# Predicted determinants of antibody binding to a lancelet VWFA domain

## The starting interface

The starting design was an antibody Fv, a paired heavy and light variable domain, placed against a VWFA domain-containing protein from the lancelet *Branchiostoma floridae*. It sat across a strand, neighboring loops and the face of a helix, using both chains. All structures and binding changes described here were computed by a model that judged predicted interfaces; none was measured.

Target sequence: MRADMVFITDGSASIGTFNFEEIKKFMRQLVDGLTVSLTSFRVGAMQFAYENREEFGLEDNYNNAGVDAAICAIPYMDGPGTYTGEAIMFAKDYMFGKVTTFY

Starting design, heavy then light chain: VH: EVKLVESGGGLVQPGGSLKLSCATSGFTFSKDNMYWVRQNSEKRLEWVAFIDPEGKYTFYADIVKGRFTISRDNAKNTLYLQMSRLKSEDTAMYYCTRGTFQRYGKGGRLNVMGDWGQGTLVTVSA VL: DIQMTQTTSSLSASLGDRVTISCRASQDIHKYLNWYQQKPDGTVKLLIFYASRLQSGVPSRFSGSGSGTDYSLTISNLEQEDIATYFCQQSLKMPLTFGGGTKLEIL

Here is the predicted structure of the unmutated complex.
Amino acid sequence: MRADMVFITDGSASIGTFNFEEIKKFMRQLVDGLTVSLTSFRVGAMQFAYENREEFGLEDNYNNAGVDAAICAIPYMDGPGTYTGEAIMFAKDYMFGKVTTFY
Amino acid sequence: EVKLVESGGGLVQPGGSLKLSCATSGFTFSKDNMYWVRQNSEKRLEWVAFIDPEGKYTFYADIVKGRFTISRDNAKNTLYLQMSRLKSEDTAMYYCTRGTFQRYGKGGRLNVMGDWGQGTLVTVSA
Amino acid sequence: DIQMTQTTSSLSASLGDRVTISCRASQDIHKYLNWYQQKPDGTVKLLIFYASRLQSGVPSRFSGSGSGTDYSLTISNLEQEDIATYFCQQSLKMPLTFGGGTKLEIL
């Protein structure tokens, strides 16, 4: 089975450091259940608040270990604003592939 | 042509108040984040405040929190900075900056201070 | 807060030279680093964003590089109009913070 998955994470200050790290743990658990490769599941991630950040793209990592390390390395924005709709459009228009939103 | 024109600076005594304005034109003001940045006499740049397009989210440097209020009037394409309880260390050139979105390559759709006004001088002196 | 350090406060060079201005962050800023030019008249202009991306309208003789904590701005084929003070600024997180500036003078 082949699929593209993009995590869209809320990086606003209202989330808080503890919850942001819990979200990253959840993302890692979800990916652990997949077979990541350029020919099976490709995984990307973004973070949003007052801007949209590509944390890593669908072609940046070739296996589960690469994606796991990339998720761990995501630096929390802790910034103003929360614009979920614009984040979804950014993922659709620029990240390509299927979109998964986490709350 | 993008224009940002600050006004309202001047000489004020410690403890006083001033309201700065930034008149804008040449872009859709209501779609952009806006910032205030100041430059002191030692030429150091310091971010002061942030406001989102709708004025719903504001963010301040700790040293001005509680004393300064950023606001915007989207009908007038104008950004404001209300300053109160002014101190000598608030003496600076105050710049209005437009938060522009840079199109993605690697790094995302980032908000940067893409356009700056020429500044308005605030002097706080006894 | 993230401290940004530009250890060279003043730099002299000749027309046509290649100059490099350094900037160091107190922690990894993941390439969220911008460069600004301030002309002697006080006007400020964005040059580089995301460490290496050239702002529209900026001459290609400007380039940026770096990662982690160490970043640099390079100006090749120096021209008279490049007389200015150059500031780095981190955009990883608020408060947004600037380096102290590097003043470039032409001999």

Residues are numbered sequentially along each chain shown, not by an antibody scheme. The prefixes H: and L: mark the antibody's heavy and light chains; residues without a prefix belong to the target.

In CDR-H2, H:Phe50 packed on Tyr50 and Pro80, H:Phe59 on Pro80, and H:Tyr57 on Gly81. In CDR-H3, H:Phe101 and H:Leu110 lay against Glu51, H:Lys106 formed a salt bridge with Asp60, and H:Arg109 joined Asn52 backbone to backbone while packing on Phe90. The light chain gripped Arg53 through L:Tyr32 and the backbones of L:Ser91 and L:Leu92. L:His30 and L:Leu92 covered Pro75, and L:Met94 reached Tyr50 and Pro80.

## CDR-L1 at the Arg53 strand

The first mutant carried L:Y32D. In the template, the ring of L:Tyr32 packed on target Arg53, beside Glu54 and Glu55. The mutation was predicted to be strongly deleterious, and the model could no longer place the antibody with confidence, so no new contacts can be described. Losing the aromatic surface over Arg53 probably mattered more than any attraction between the new acid and that arginine.

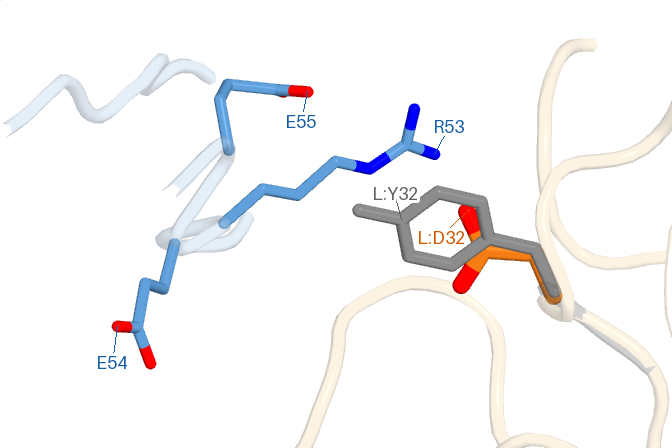
L:Y32D laid onto the earlier design's pose, with the old side chain gray, the new one orange and target residues Arg53, Glu54 and Glu55 blue. The close-ups each come from a single predicted structure, whose polar contacts are dashed; only those that persist from model to model count as bonds in the text.

The next mutant put a small, uncharged side chain at the same place, L:Y32S, again replacing the ring on Arg53. Predicted affinity fell sharply, and the binding pose was again uncertain. Serine is too small to replace the ring's packing, which fits the same inference.

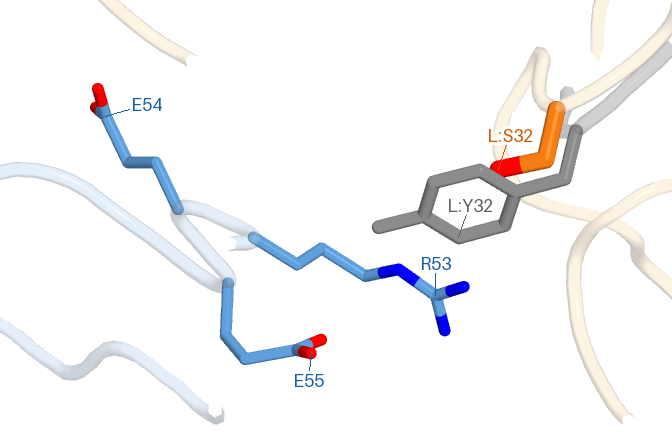
L:Y32S near target residues Arg53, Glu54 and Glu55.

## CDR-H3 and CDR-H2 around Tyr50 and Glu51

H:L110M exchanged one hydrophobic side chain for another in CDR-H3, where H:Leu110 packed on target Glu51. The mutation was predicted to be neutral, and the template was kept. H:Met110 touched Glu51 only lightly, while the backbone of H:Lys106 gained a hydrogen bond to Glu54. The similar size and greasiness of the two side chains probably explain the small effect.

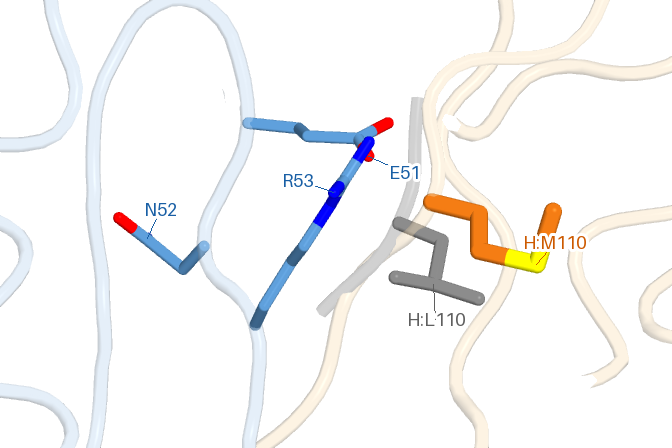
H:L110M near target residues Glu51, Asn52 and Arg53.

H:F50H changed the CDR-H2 residue that packed on target Tyr50 and Pro80. This mutant was a far poorer predicted binder, without a dependable pose. Histidine keeps an aromatic ring, though a smaller and more polar one, which was probably less suited to this largely hydrophobic contact.

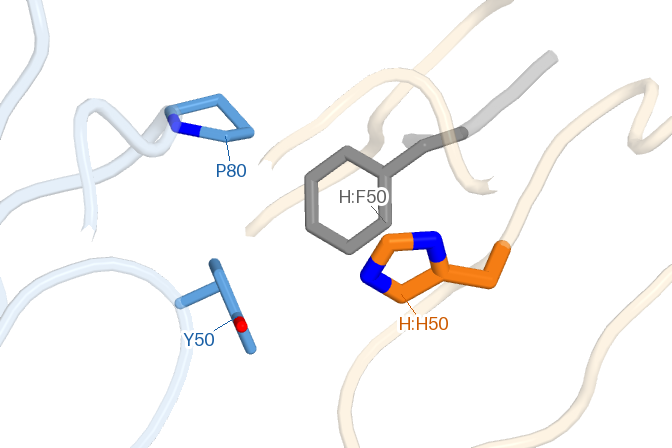
H:F50H near target residues Tyr50 and Pro80.

## Combined mutations across both chains

One mutant combined H:F59H, H:G107K, H:L110H and H:N111H. In the template, H:Phe59 packed on Pro80, H:Gly107 grazed Glu54, and H:Leu110 lay on Glu51. H:Asn111 packed on Tyr50 and made a backbone hydrogen bond to Glu51. Predicted affinity dropped steeply, and the interface could not be modelled reliably. Polar replacements at two hydrophobic positions may have contributed, but the four effects cannot be separated.

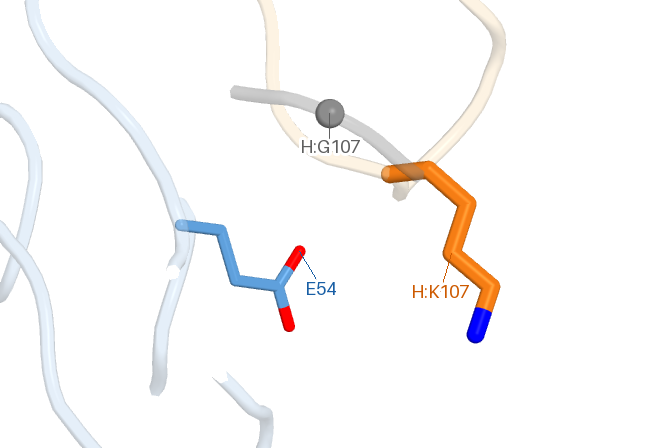
H:G107K laid onto the earlier design's pose, near target residue Glu54.

Another mutant joined H:D32N, H:F101L, L:Y32N and L:L92F. H:Asp32 had no steady target contact, H:Phe101 packed on Glu51, and L:Tyr32 covered Arg53. L:Leu92 packed on Pro75 and held Arg53 through its backbone. The combination was predicted to be severely deleterious, again leaving no trustworthy contacts to compare. Two aromatic contacts were removed at once, a plausible cause, although this mutant alone could not assign blame.

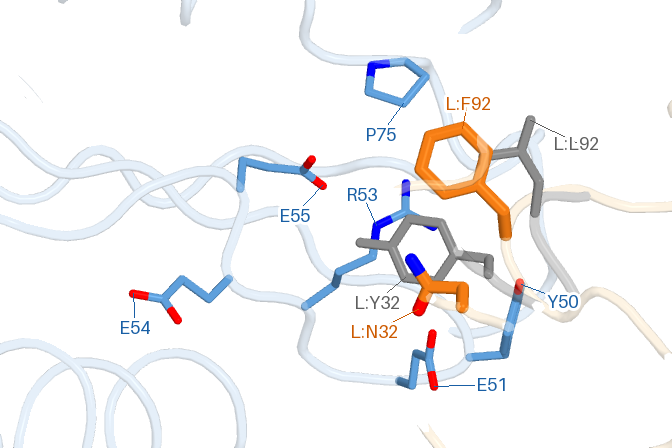
L:L92F and L:Y32N near target residues Tyr50, Glu51, Arg53, Glu54, Glu55 and Pro75.

A further mutant brought together H:K106N, H:N111D, L:Y32D and L:L92E. These replaced the salt bridge to Asp60, the residue on Tyr50 and Glu51, the ring on Arg53, and the leucine on Pro75. It was a much poorer predicted binder, and its placement on the target was unclear. L:Y32D had been just as harmful by itself, so it could account for the result; added negative charge near the target's acidic residues may also have hurt.

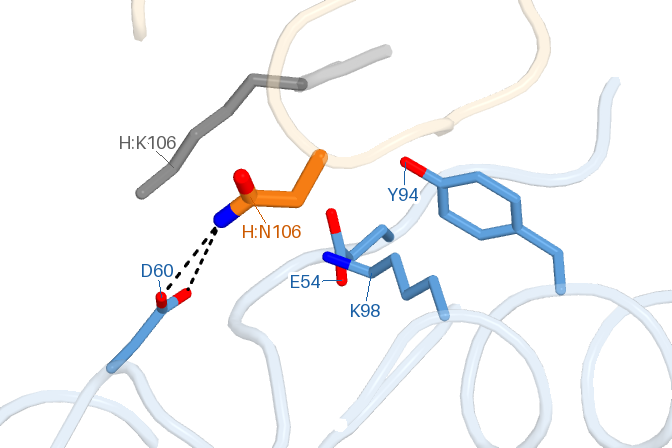
H:K106N near target residues Glu54, Asp60, Tyr94 and Lys98.

## CDR-L1 revisited

L:Y32N was then tested alone, exchanging the ring on target Arg53 for a polar amide. Predicted affinity again fell heavily, with no settled pose. Aspartate, serine and asparagine all lacked an aromatic ring, and all three failed in the model. The result also showed that L:Y32N could by itself have spoiled the earlier combination containing it.

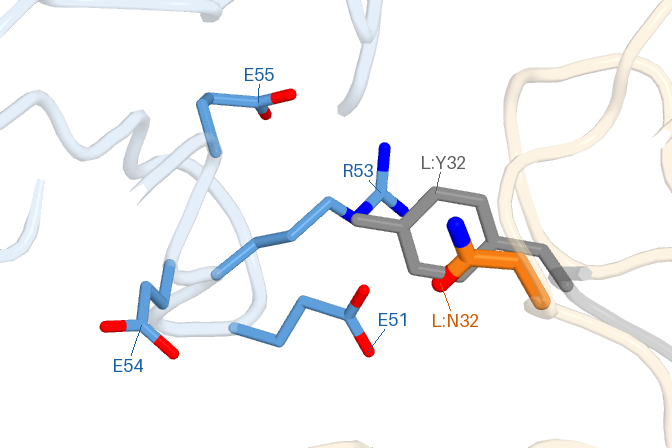
L:Y32N near target residues Glu51, Arg53, Glu54 and Glu55.

## CDR-L3 and the reach of CDR-H2

L:S91T added a methyl group to a residue whose backbone made a hydrogen bond to target Arg53. Predicted affinity rose, and this mutant became the template. The bond to Arg53 remained. Elsewhere, H:Tyr104 now packed on Arg53 and the backbone of H:Lys106 bonded to Glu54, while H:Leu110 lost its packing on Glu51. These shifts accompanied the gain but do not establish its cause.

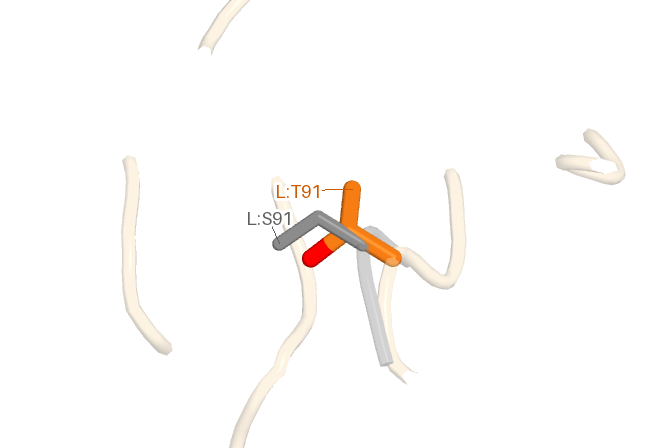
L:S91T, with no target residue close enough to be drawn.

The next mutant combined H:E54Q, H:F59Y, H:R103L and L:L96A. In the new template, H:Glu54 and H:Arg103 had no steady target contact, H:Phe59 packed on Ala13 and Pro80, and L:Leu96 brushed Tyr50. The set was predicted to be beneficial and was carried forward. H:Tyr59 stayed on Pro80 but left Ala13, and L:Ala96 lost its touch on Tyr50. H:Asp52 gained a hydrogen bond to Tyr83, and H:Tyr104 moved from Arg53 and Glu54 to Phe90 and Asp93 on the helix. The backbone bond from H:Lys106 to Glu54 was lost. The new contacts may have helped, but no single mutation can be credited.

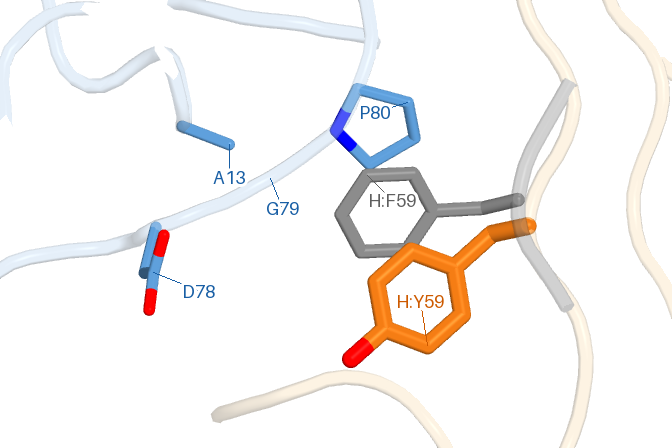
H:F59Y near target residues Ala13, Asp78, Gly79 and Pro80.

L:T91W placed a large aromatic side chain where L:Thr91 held target Arg53 through its backbone. The mutant was a far poorer predicted binder, although that bond survived. H:Gly108 gained a backbone hydrogen bond to Tyr94, whereas H:Phe101 lost Glu51 and H:Tyr104 lost both Phe90 and Asp93. Tryptophan's bulk probably disturbed the neighboring packing.

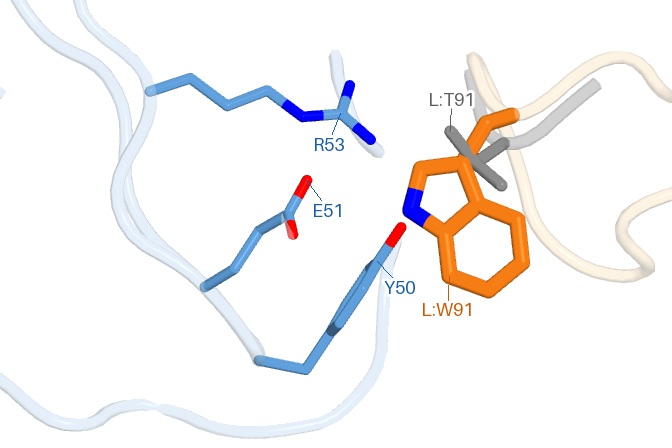
L:T91W near target residues Tyr50, Glu51 and Arg53.

H:P53I replaced a CDR-H2 proline that only grazed target Tyr83. The mutation was predicted to be beneficial, and the mutant became the template. H:Ile53 made the same slight contact with Tyr83, so the contacts do not explain the improvement.

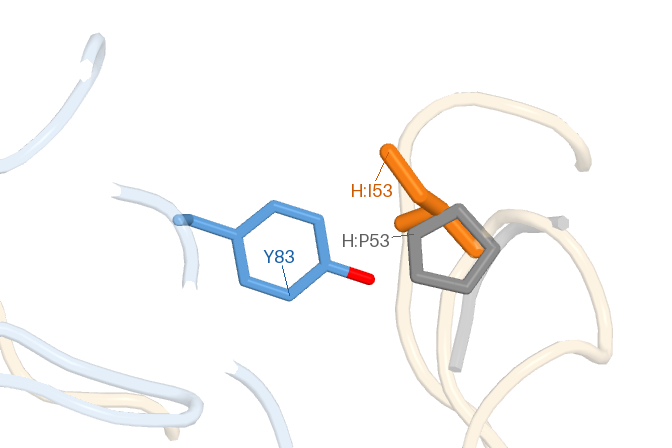
H:P53I near target residue Tyr83.

L:K93F exchanged a charged side chain that lightly touched target Tyr76 and Met77 for an aromatic one. It was a poorer predicted binder, and the template stayed. L:Phe93 packed on Met77, so a fuller hydrophobic contact did not bring a net gain; the contacts leave the reason open.

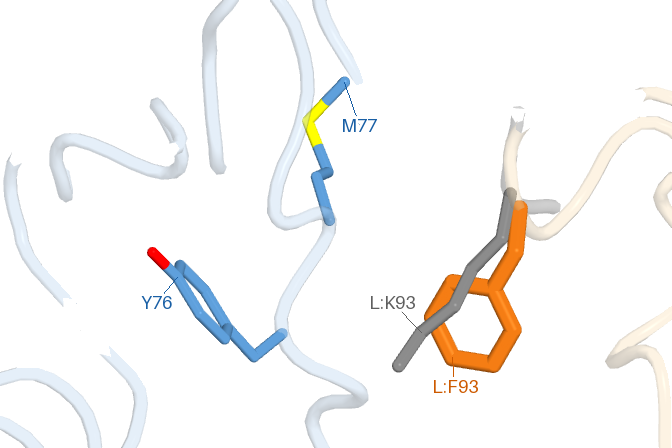
L:K93F near target residues Tyr76 and Met77.

## The CDR-H3 backbone and Tyr50

H:G107P altered a glycine that, in the current template, shared a backbone-to-backbone hydrogen bond with target Glu54. Predicted affinity fell sharply, and confidence in the pose was lost. Proline's rigid ring probably restricted the loop's backbone where that bond had formed.

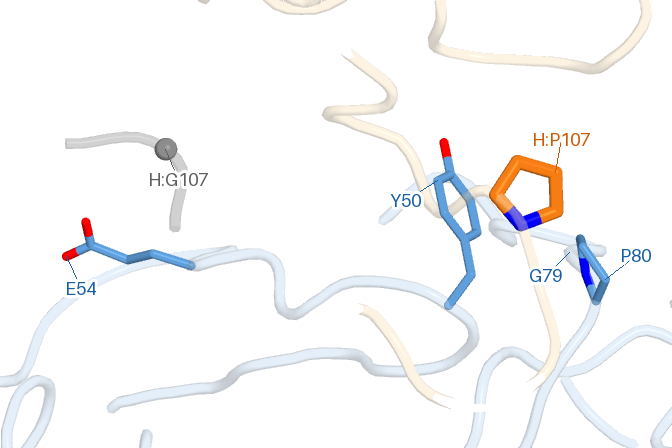
H:G107P laid onto the earlier design's pose, near target residues Tyr50, Glu54, Gly79 and Pro80.

H:N111L replaced a polar side chain that packed on target Tyr50, in a residue whose backbone also bonded to Glu51. The mutation was predicted to be strongly deleterious. Both direct contacts persisted, and H:Tyr57 gained packing on Pro80. However, H:Phe50 lost Tyr50 and the backbone of H:Gly105 lost its bond to Tyr94; H:Lys106 also moved away from the like-charged Lys98. The damage therefore seemed to lie in the surrounding arrangement, for reasons the contacts do not settle.

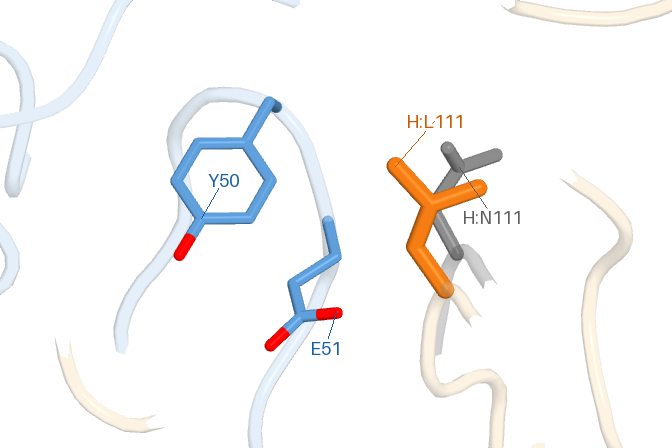
H:N111L near target residues Tyr50 and Glu51.

## The final design

The H:P53I mutant remained the template and was the best design overall. It combined that mutation with L:S91T, H:E54Q, H:F59Y, H:R103L and L:L96A, and was a far better predicted binder than the starting design.

Final design, heavy then light chain: VH: EVKLVESGGGLVQPGGSLKLSCATSGFTFSKDNMYWVRQNSEKRLEWVAFIDIQGKYTYYADIVKGRFTISRDNAKNTLYLQMSRLKSEDTAMYYCTRGTFQLYGKGGRLNVMGDWGQGTLVTVSA VL: DIQMTQTTSSLSASLGDRVTISCRASQDIHKYLNWYQQKPDGTVKLLIFYASRLQSGVPSRFSGSGSGTDYSLTISNLEQEDIATYFCQQTLKMPATFGGGTKLEIL

Its modelled interface kept the contacts on Tyr50, Glu51, Arg53 and Pro80. H:Tyr104 packed on Phe90, Asp93 and Tyr94, H:Asp52 bonded to Tyr83, and H:Arg109 formed a salt bridge with Glu86.

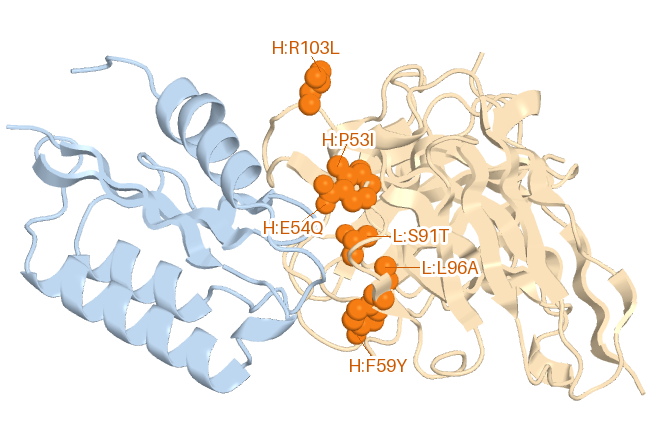
The whole final complex, with the target pale blue, the antibody pale orange and the side chains that differ from the start shown as orange spheres.

## What this target wanted from a binder

The predictions favored an aromatic side chain at L:32 over Arg53: tyrosine was kept, while aspartate, serine and asparagine each failed alone. At H:50, phenylalanine suited Tyr50 and Pro80 better than histidine. Tyrosine at H:59 was compatible with a better design, though its own effect was never isolated.

Position L:91 favored a small side chain, with threonine ahead of serine and tryptophan strongly disfavored. At L:93, lysine was preferred to phenylalanine despite the latter's added packing. Isoleucine was favored over proline at H:53, without a clear contact-based reason.

In CDR-H3, the predictions favored glycine over proline at H:107 and asparagine over leucine at H:111. Leucine and methionine were nearly interchangeable at H:110. Histidines at H:59, H:110 and H:111, lysine at H:107, and added acids at H:111 and L:92 appeared only in failed combinations, so caution there is reasonable but their individual effects remain unknown.